The target is a TlpA disulfide reductase family protein from Oxalobacteraceae, perhaps only one domain of it: MTMTLPDSKGQPQKLSQWQGKFLVVNFWATWCAPCVQEMPELSALQNELAAKNIQLLGLGIDSPGNIAEFAEKYKITYPLFAAGMEGTELSRQLGNQAGGLPFTVLIAPDGSLVKSYLGRLKMDELRADITKLTM
The binder is a nanobody, and its starting sequence is: QVQLQESGGGLVQPGGSLRLSCTASESISTMGTIGWYRQISGKERELVARIRIFFGDIDYSDSVKGRFTITRDNTKNTVYLQMNSLKRGDTAVYYCNARATINYRREDIWGQGTQVTVSS

In silico complex, binder last:
Amino acid sequence: MTMTLPDSKGQPQKLSQWQGKFLVVNFWATWCAPCVQEMPELSALQNELAAKNIQLLGLGIDSPGNIAEFAEKYKITYPLFAAGMEGTELSRQLGNQAGGLPFTVLIAPDGSLVKSYLGRLKMDELRADITKLTM
Amino acid sequence: QVQLQESGGGLVQPGGSLRLSCTASESISTMGTIGWYRQISGKERELVARIRIFFGDIDYSDSVKGRFTITRDNTKNTVYLQMNSLKRGDTAVYYCNARATINYRREDIWGQGTQVTVSS
Repeated sequence: MTMTLPDSKGQPQKLSQWQGKFLVVNFWATWCAPCVQEMPELSALQNELAAKNIQLLGLGIDSPGNIAEFAEKYKITYPLFAAGMEGTELSRQLGNQAGGLPFTVLIAPDGSLVKSYLGRLKMDELRADITKLTM
Repeated sequence: QVQLQESGGGLVQPGGSLRLSCTASESISTMGTIGWYRQISGKERELVARIRIFFGDIDYSDSVKGRFTITRDNTKNTVYLQMNSLKRGDTAVYYCNARATINYRREDIWGQGTQVTVSS
């Protein structure tokens, strides 16, 4: 069974649709201040990521409605999903045992975890790591 | 270095069942894929069943669909292959395989193999 999450419109989406790409997967919530602070920076980075065939995904520990309102208010340009308990469990399996937010992982095209980041991202560090992936 | 240890092979009659286990020395939750291949005597190693860990997708070869089931237990770093309705043609050495990205490079990791013999 593939992982399926509601998008911001509440429509179920299979995450396997992004199989074969490098992924930047960001776990966040609308009530998480450092998450909210970094997401516009991530949205601005999306064009640079897309040029390198890297897909940014936001897995929100929140309701689809809250995520939709947030995305409209803050003009978030990358796909967001309501991850709920499935997203919390996935985050823990990927090394986020305490469940802290924000939590970000780099996923290779074969699905393996390349790196994780707990807490607010340092965009220069993220860019440097992405450069290593695209060399 | 990640190591894989298989167990559960043996002799079984046609129509019987076996359960193979593969335990990894590190977490399987961060691997790209983990699963089973087999080598029938005189043939190349072939896919049996594979889990894409992050996405949750499972691939089965056509020859085992409906008879074999792959499952995982992340807390034990173990993947299982339940083999039901075994046929003589399932006789092979079964290998656990994991594919992971280590130091930004893809690596294939193989176990030592476990013999499954289906014979009356």

Where does the nanobody sit? It covers a patch made of helix, strand and loop. The greasy part of the patch includes the target's Leu15, Leu23, Val25, Leu90, Leu94 and Ile107. Nearby are the polar Ser16 and Gln19, the loop from Ala108 to Leu113, and a corner formed by Val114, Lys115, Asp129, Lys132 and Leu133. All three binding loops of the nanobody (CDR1, CDR2 and CDR3) reach this surface. Both chains are numbered sequentially from their first residue shown.

How is each design judged? Structures and changes in binding alike are computed, not measured, so whether any of these designs really binds is unknown. Each design is compared with the parent sequence, meaning the best design so far. A design that is predicted to bind better becomes the new parent; otherwise the parent stays.

How does binding shift, if at all, with leucine in place of Phe54, in CDR2 of the binder? It is predicted to stay about where it is, so the parent sequence is kept. Phe54 packs against the target's Leu90, Ile107 and Gly111. Leu54 still reaches Ile107 and now meets Leu94, while the neighboring Phe55 picks up contact with Met3. Leucine is smaller than phenylalanine but just as much at home among greasy residues, which probably explains the even result.

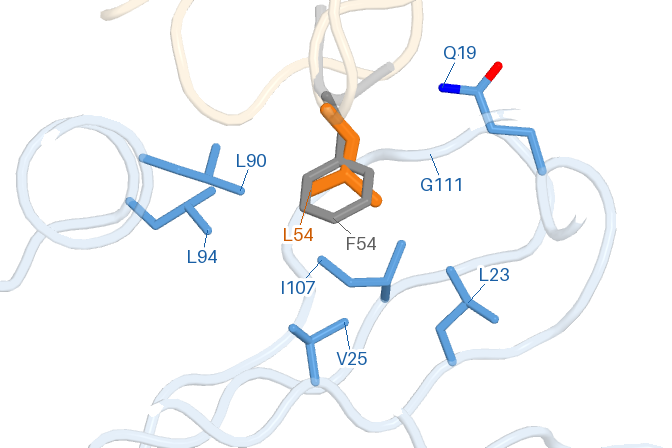
Leucine in place of Phe54, with the old side chain in gray, the new one in orange and the target's Gln19, Leu23, Val25, Leu90, Leu94, Ile107 and Gly111 in blue. Dashes in these pictures mark polar contacts in a single prediction; a bond that most other predictions lack is treated as absent in the text.

If the binder carried glutamine in place of Phe55 in CDR2 and lysine in place of Arg99 in CDR3, would its binding get stronger? No, it is predicted to weaken by a wide margin, and the parent sequence stays. In the parent, Phe55 packs on the target's Leu15, Ser16, Gln19 and Leu23, and its backbone hydrogen-bonds with the backbone of Met3. Arg99 only grazes Asp110. With both swaps, the model finds no placement it can trust, so there are no new contacts to read. Losing the aromatic ring at 55 is a likely cause, but the two swaps come together and neither can be blamed alone.

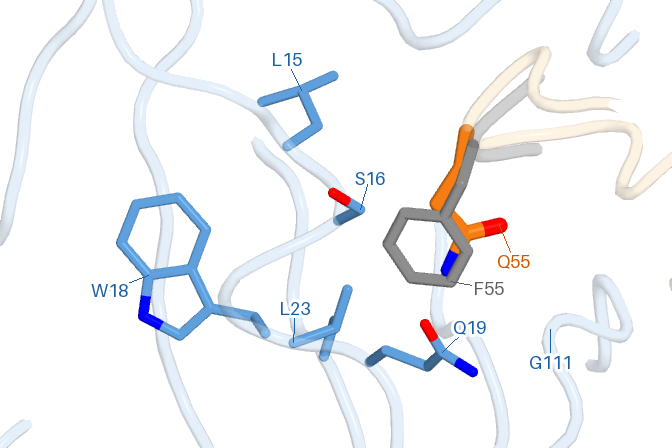
Glutamine in place of Phe55, shown with the target's Leu15, Ser16, Trp18, Gln19, Leu23 and Gly111.

Are tryptophan in place of Arg52 and aspartate in place of Gly56, both in CDR2, likely to be harmful to binding? Yes, the pair is predicted to be harmful, and the parent sequence is not replaced. Yet the contacts look richer. Arg52 packs on the target's Gln19, and Trp52 does so too while adding Asp110. Gly56 lies lightly against Met1 and Thr2, whereas the backbone of Asp56 hydrogen-bonds with that of Thr2. Phe54 also gains Val25, and Phe55 gains Trp18. Nothing in these contacts explains the loss, a reminder that more contact doesn't always mean a better prediction.

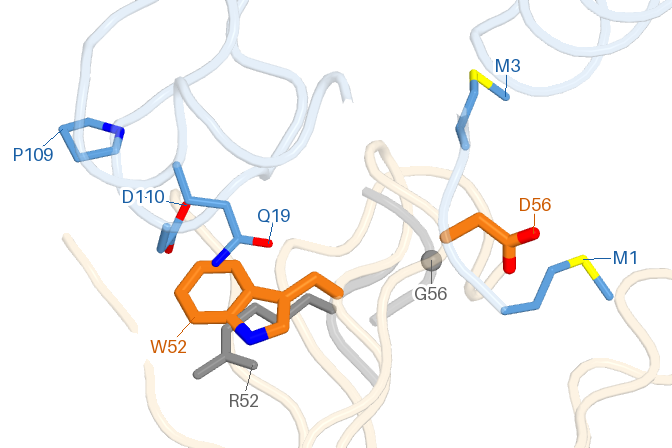
Tryptophan in place of Arg52 and aspartate in place of Gly56, shown with the target's Met1, Met3, Gln19, Pro109 and Asp110.

If leucine in place of Ser29 in CDR1 and leucine in place of Phe55 in CDR2 were the only differences from the parent sequence, would binding remain the same? No, it is predicted to decrease greatly, so neither swap is carried forward. Ser29 packs on the target's Gln93, and Phe55 holds its place over Leu15, Ser16, Gln19 and Leu23. The variant has no reliable modelled pose, so the fate of these contacts is unknown. Leucine is greasy but lacks phenylalanine's flat ring, which may matter at 55, though this design can't separate that from the change at 29.

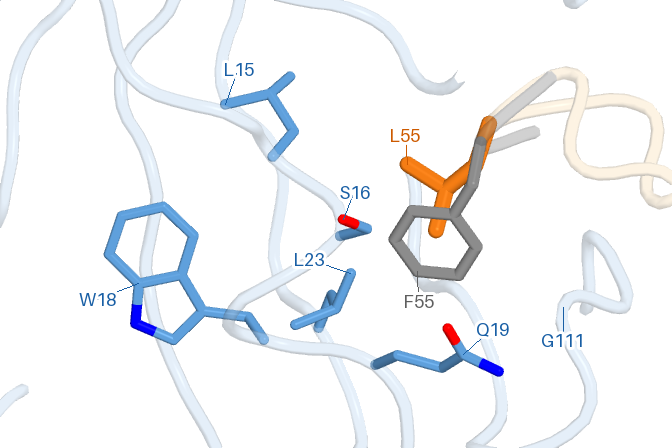
Leucine in place of Phe55, shown with the target's Leu15, Ser16, Trp18, Gln19, Leu23 and Gly111.

What is the verdict on leucine in place of Gly32 in CDR1 together with arginine in place of Tyr104 in CDR3: tighter, looser or the same? Looser, by a large predicted margin, and the parent sequence stands. Gly32 sits lightly against the target's Asp110, Gly111 and Ser112. Tyr104 packs on Val114, Lys132 and Leu133. The model can't settle on a pose for the pair. Arginine would bring a positive charge close to the positive Lys132, a plausible source of repulsion, but the leucine at 32 may share the blame.

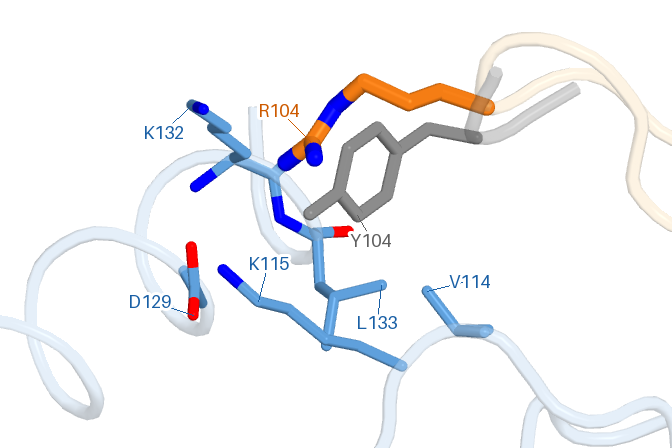
Arginine in place of Tyr104, laid onto the earlier design's pose, with the target's Val114, Lys115, Asp129, Lys132 and Leu133.

Would a design with isoleucine in place of Phe54 and tryptophan in place of Asp57, both in CDR2, be preferred over the parent sequence? No, the parent is predicted to bind far better. Phe54 rests on the target's Leu90, Ile107 and Gly111, and Asp57 just brushes Thr2, Ser16 and Gln19. Once more the swapped design yields no dependable pose, so the contacts can't explain the fall. Leucine at 54 leaves the prediction about level, so a smaller greasy side chain there is not a problem in itself. That makes the bulky tryptophan at 57 a suspect, but no more than that.

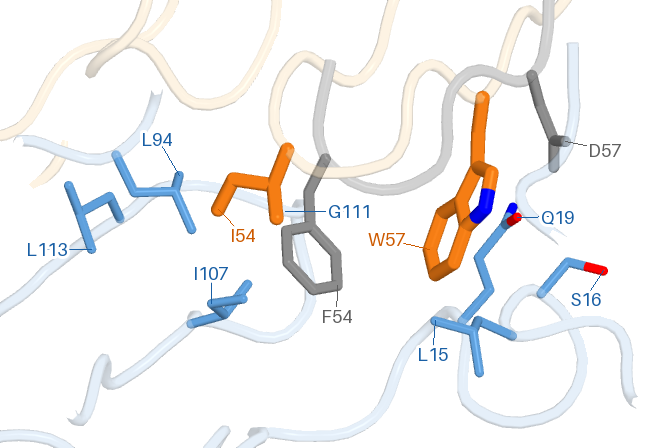
Isoleucine in place of Phe54 and tryptophan in place of Asp57, shown with the target's Leu15, Ser16, Gln19, Leu94, Ile107, Gly111 and Leu113.

How does binding shift with aspartate in place of Arg52 in CDR2 and asparagine in place of Arg99 in CDR3? It is predicted to shift sharply downward, and the parent sequence remains. Arg52 packs on the target's Gln19, while Arg99 has only slight contact with Asp110. Together the swaps remove two positive charges from the binder and add a negative one. No pose comes out with confidence, so the contacts neither explain the drop nor show which swap matters more.

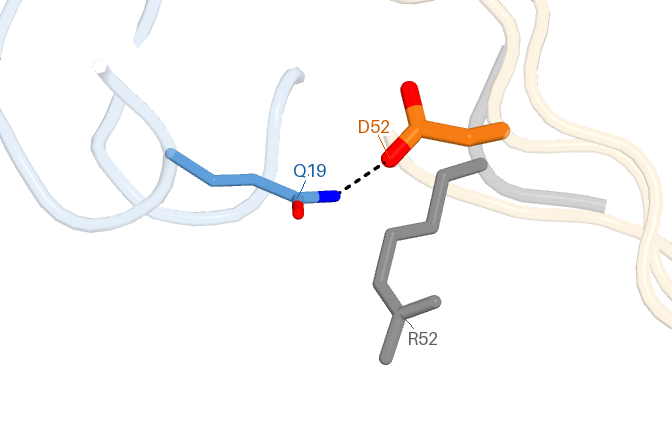
Aspartate in place of Arg52, shown with the target's Gln19.

If the binder carried histidine in place of Arg52 in CDR2, would its binding get stronger? Yes, it is predicted to get stronger, and this design becomes the parent sequence. Arg52 packs on the target's Gln19, whereas His52 forms a hydrogen bond to it. Histidine's compact polar ring seems to suit this polar neighbor. As this is the only swap, the predicted gain belongs to it.

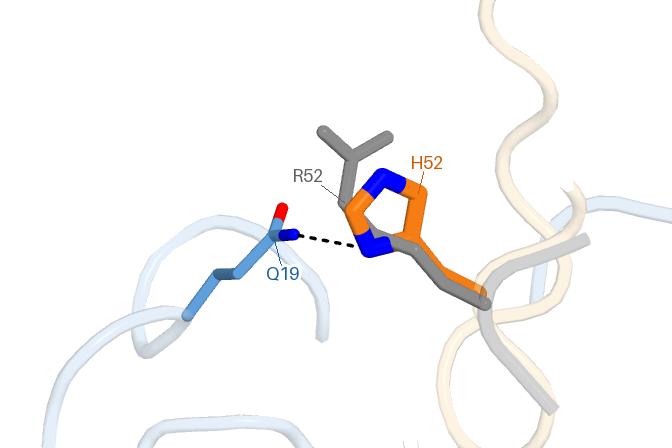
Histidine in place of Arg52, shown with the target's Gln19.

Are alanine in place of Gly56 in CDR2 and glutamate in place of Arg99 in CDR3 likely to be harmful to binding? No, they are predicted to be about neutral as a pair, so the parent sequence, with His52, is kept. Ala56 touches the target's Met1, Thr2 and Met3 as lightly as Gly56 does. Glu99 stays in slight contact with Asp110 and adds Ser112. Elsewhere the backbone of Gly32 gains a hydrogen bond to Ser112 and Phe55 gains Trp18, but Phe54 loses Leu15 and Thr101 loses its side-chain hydrogen bond to Ser112. These gains and losses may roughly cancel.

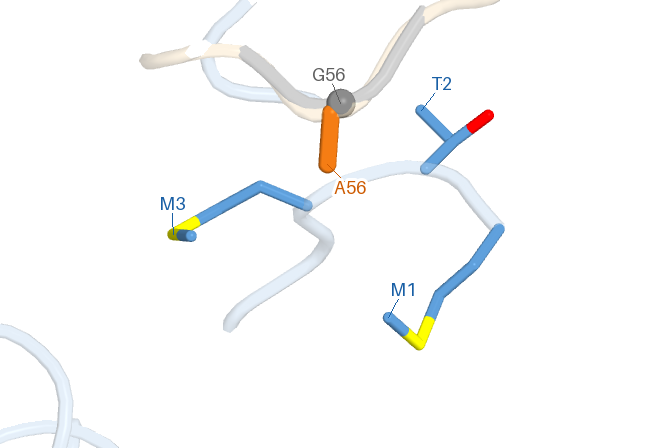
Alanine in place of Gly56, shown with the target's Met1, Thr2 and Met3.

If serine in place of Phe55 in CDR2 were the only difference from the parent sequence, would binding remain the same? No, it is predicted to decrease, and the swap is dropped. Ser55 keeps the backbone hydrogen bond with the target's Met3, packs on Ser16 and hydrogen-bonds to Gln19, but it loses the packing on Leu15 and Leu23. Around it, Phe54 gains Leu23, His52 trades its hydrogen bond to Gln19 for packing, and Thr101 loses its side-chain hydrogen bond to Ser112. Serine is probably too small to replace what the phenylalanine ring covers.

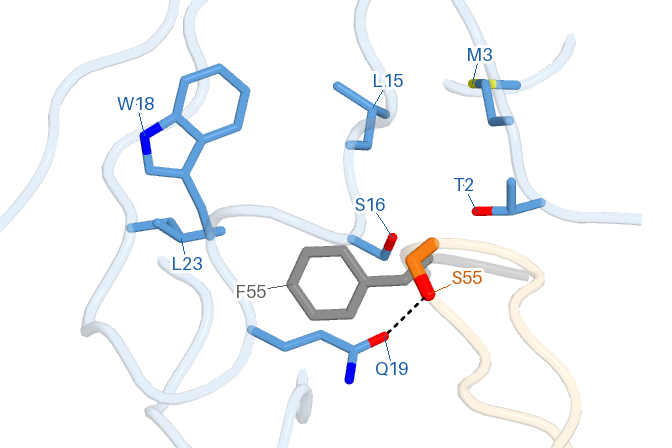
Serine in place of Phe55, shown with the target's Thr2, Met3, Leu15, Ser16, Trp18, Gln19 and Leu23.

Tighter, looser or the same: what is the verdict on tryptophan in place of Phe54 in CDR2? About the same, by prediction, so the parent sequence doesn't change. Phe54 now packs on the target's Leu15, Leu90 and Ile107. Trp54 keeps all three and spreads to Val25, Leu94 and Gly111, and Phe55 also gains Gly111. Against that, Asp57 loses a hydrogen bond to Ser16, and Thr101 loses one to Asp110. The larger greasy surface may be paid for by these lost polar contacts.

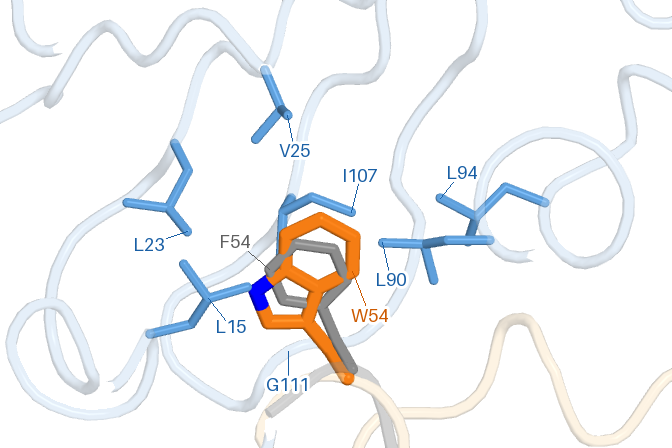
Tryptophan in place of Phe54, shown with the target's Leu15, Leu23, Val25, Leu90, Leu94, Ile107 and Gly111.

Would a design with leucine in place of Phe55 in CDR2, and no other swap, be preferred over the parent sequence? No, the parent is predicted to bind far better. Phe55 has the same role as before: packing on the target's Leu15, Ser16, Gln19 and Leu23, with a backbone hydrogen bond to Met3. For Leu55 the model gives no pose worth reading. Here leucine stands alone, so the large predicted loss is its own. Leucine is greasy too, which suggests that the aromatic ring itself matters at this position.

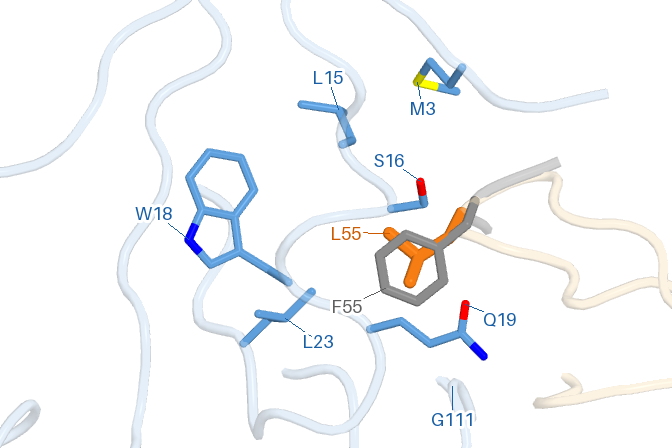
Leucine in place of Phe55, shown with the target's Met3, Leu15, Ser16, Trp18, Gln19, Leu23 and Gly111.

How does binding shift with proline in place of Thr101 in CDR3? It is predicted to shift far downward, and the parent sequence holds its place. Thr101 is busy: its side chain hydrogen-bonds to the target's Asp110 and Ser112, its backbone hydrogen-bonds to Ser112, and it packs on Val114. Pro101 keeps only some packing on Ser112. Proline has no hydroxyl group and a stiffer backbone, which probably accounts for the lost hydrogen bonds.

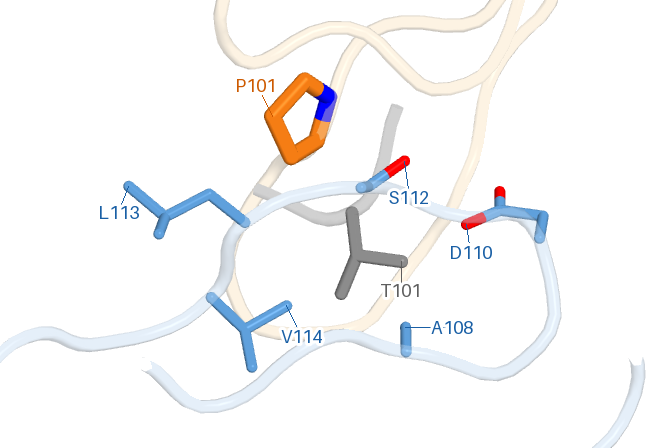
Proline in place of Thr101, shown with the target's Ala108, Asp110, Ser112, Leu113 and Val114.

If the binder carried phenylalanine in place of Tyr104 in CDR3, would its binding get stronger? Yes, it is predicted to get stronger, and Phe104 joins His52 in the parent sequence. Tyr104 packs on the target's Val114, Lys132 and Leu133. Phe104 keeps these and adds Lys115 and Asp129. Phe55 also gains Gly111, while Thr101 loses its hydrogen bond to Asp110. The tyrosine's hydroxyl has no hydrogen bond to the target in the model, so shedding that polar group probably costs little and leaves a greasier ring for packing.

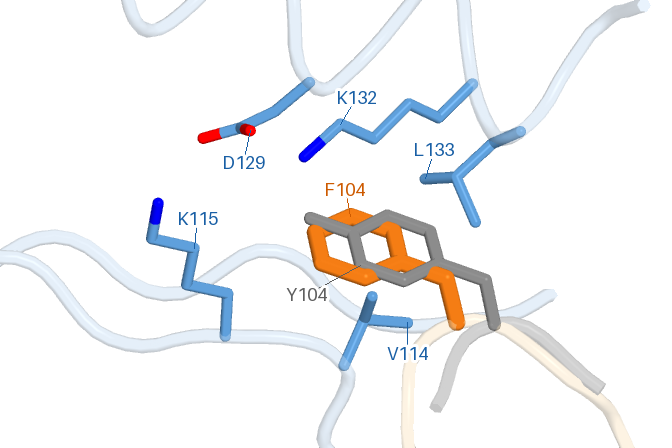
Phenylalanine in place of Tyr104, shown with the target's Val114, Lys115, Asp129, Lys132 and Leu133.

Are serine in place of Thr101 and glutamate in place of Arg106, both in CDR3, likely to be harmful to binding? No, the pair is predicted to be beneficial, and both swaps enter the parent sequence. Ser101 repeats what Thr101 does, with side-chain and backbone hydrogen bonds to the target's Ser112 and packing on Val114. The visible change is at 106. Arg106 makes slight contact with Pro109 and Asp110, whereas Glu106 packs on Ala108 and Asp110 and hydrogen-bonds to the backbone of Asp110. Its negative charge does sit near that of Asp110, a likely cost. Meanwhile Arg99 now packs on Asp110 and forms a salt bridge with it, and Phe55 loses Gly111. The new polar contacts may outweigh the repulsion, but the gain can't be assigned to either swap alone.

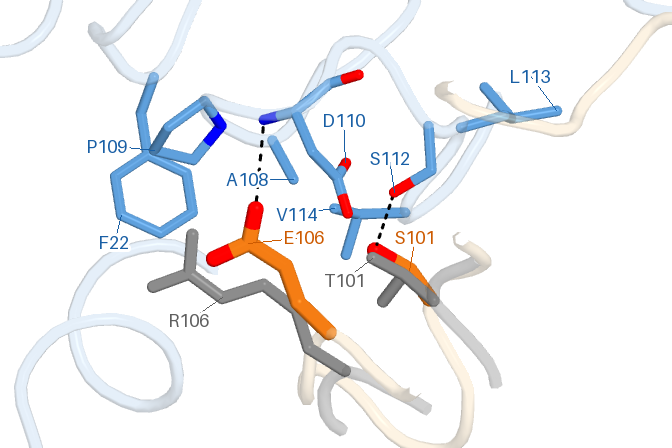
Serine in place of Thr101 and glutamate in place of Arg106, shown with the target's Phe22, Ala108, Pro109, Asp110, Ser112, Leu113 and Val114.

If leucine in place of Phe54 in CDR2 and phenylalanine in place of Ala100 in CDR3 were the only differences from the parent sequence, would binding remain the same? Yes, it is predicted to remain about the same, and neither swap is adopted. Phe54 packs on the target's Leu15, Leu90, Leu94, Ile107 and Gly111. Leu54 keeps Leu90, Leu94 and Ile107. Phe100, despite its size, touches Asp110 and Ser112 as lightly as Ala100 does. Ser29 gains a side-chain hydrogen bond to the backbone of Gln93, His52 adds packing on Gln19, and Phe55 gains Met3 but loses Gln19. Small gains and losses again seem to balance.

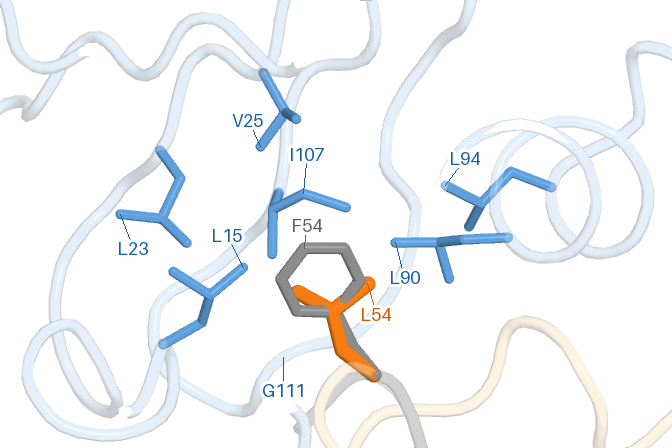
Leucine in place of Phe54, shown with the target's Leu15, Leu23, Val25, Leu90, Leu94, Ile107 and Gly111.

Which design is the best overall? It is the last parent sequence, with His52, Ser101, Phe104 and Glu106, and it is predicted to bind far better than the starting design: QVQLQESGGGLVQPGGSLRLSCTASESISTMGTIGWYRQISGKERELVARIHIFFGDIDYSDSVKGRFTITRDNTKNTVYLQMNSLKRGDTAVYYCNARASINFREEDIWGQGTQVTVSS

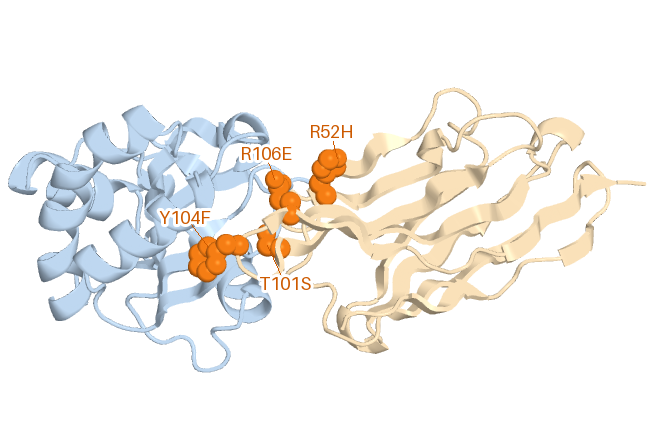
The whole final complex, with the target in pale blue, the binder in pale orange and the side chains that differ from the start as orange spheres.

What, then, does this target want from a binder? The predictions favor a phenylalanine at 55 above all, lying over the target's Leu15, Ser16, Gln19 and Leu23. Serine and leucine each lose ground there on their own, and glutamine does so alongside a second swap. Position 54 also faces greasy residues but is more forgiving: leucine and tryptophan come out about level with phenylalanine, and isoleucine is tried only beside Trp57, in a design that falls far.

Beside Gln19, position 52 favors histidine over arginine. Tryptophan and aspartate appear there only in losing pairs, so their own effects are open. At 104, against Val114, Lys132 and Leu133, a greasy aromatic ring is favored, with phenylalanine ahead of tyrosine. Arginine looks risky near Lys132, though it is tried only with Leu32.

Position 101 wants a small side chain with a hydroxyl, threonine or serine, to hydrogen-bond with Ser112; proline is to be avoided. Around Asp110 the lesson is less certain. The best design pairs a salt bridge from Arg99 with a hydrogen bond from Glu106, but Glu106 arrives together with Ser101, and glutamate at 99 is about neutral alongside Ala56. Arg99 is therefore reasonable to keep, not proven essential. Finally, extra contacts alone are a poor guide: a swap can add them and still be predicted to bind no better, or worse.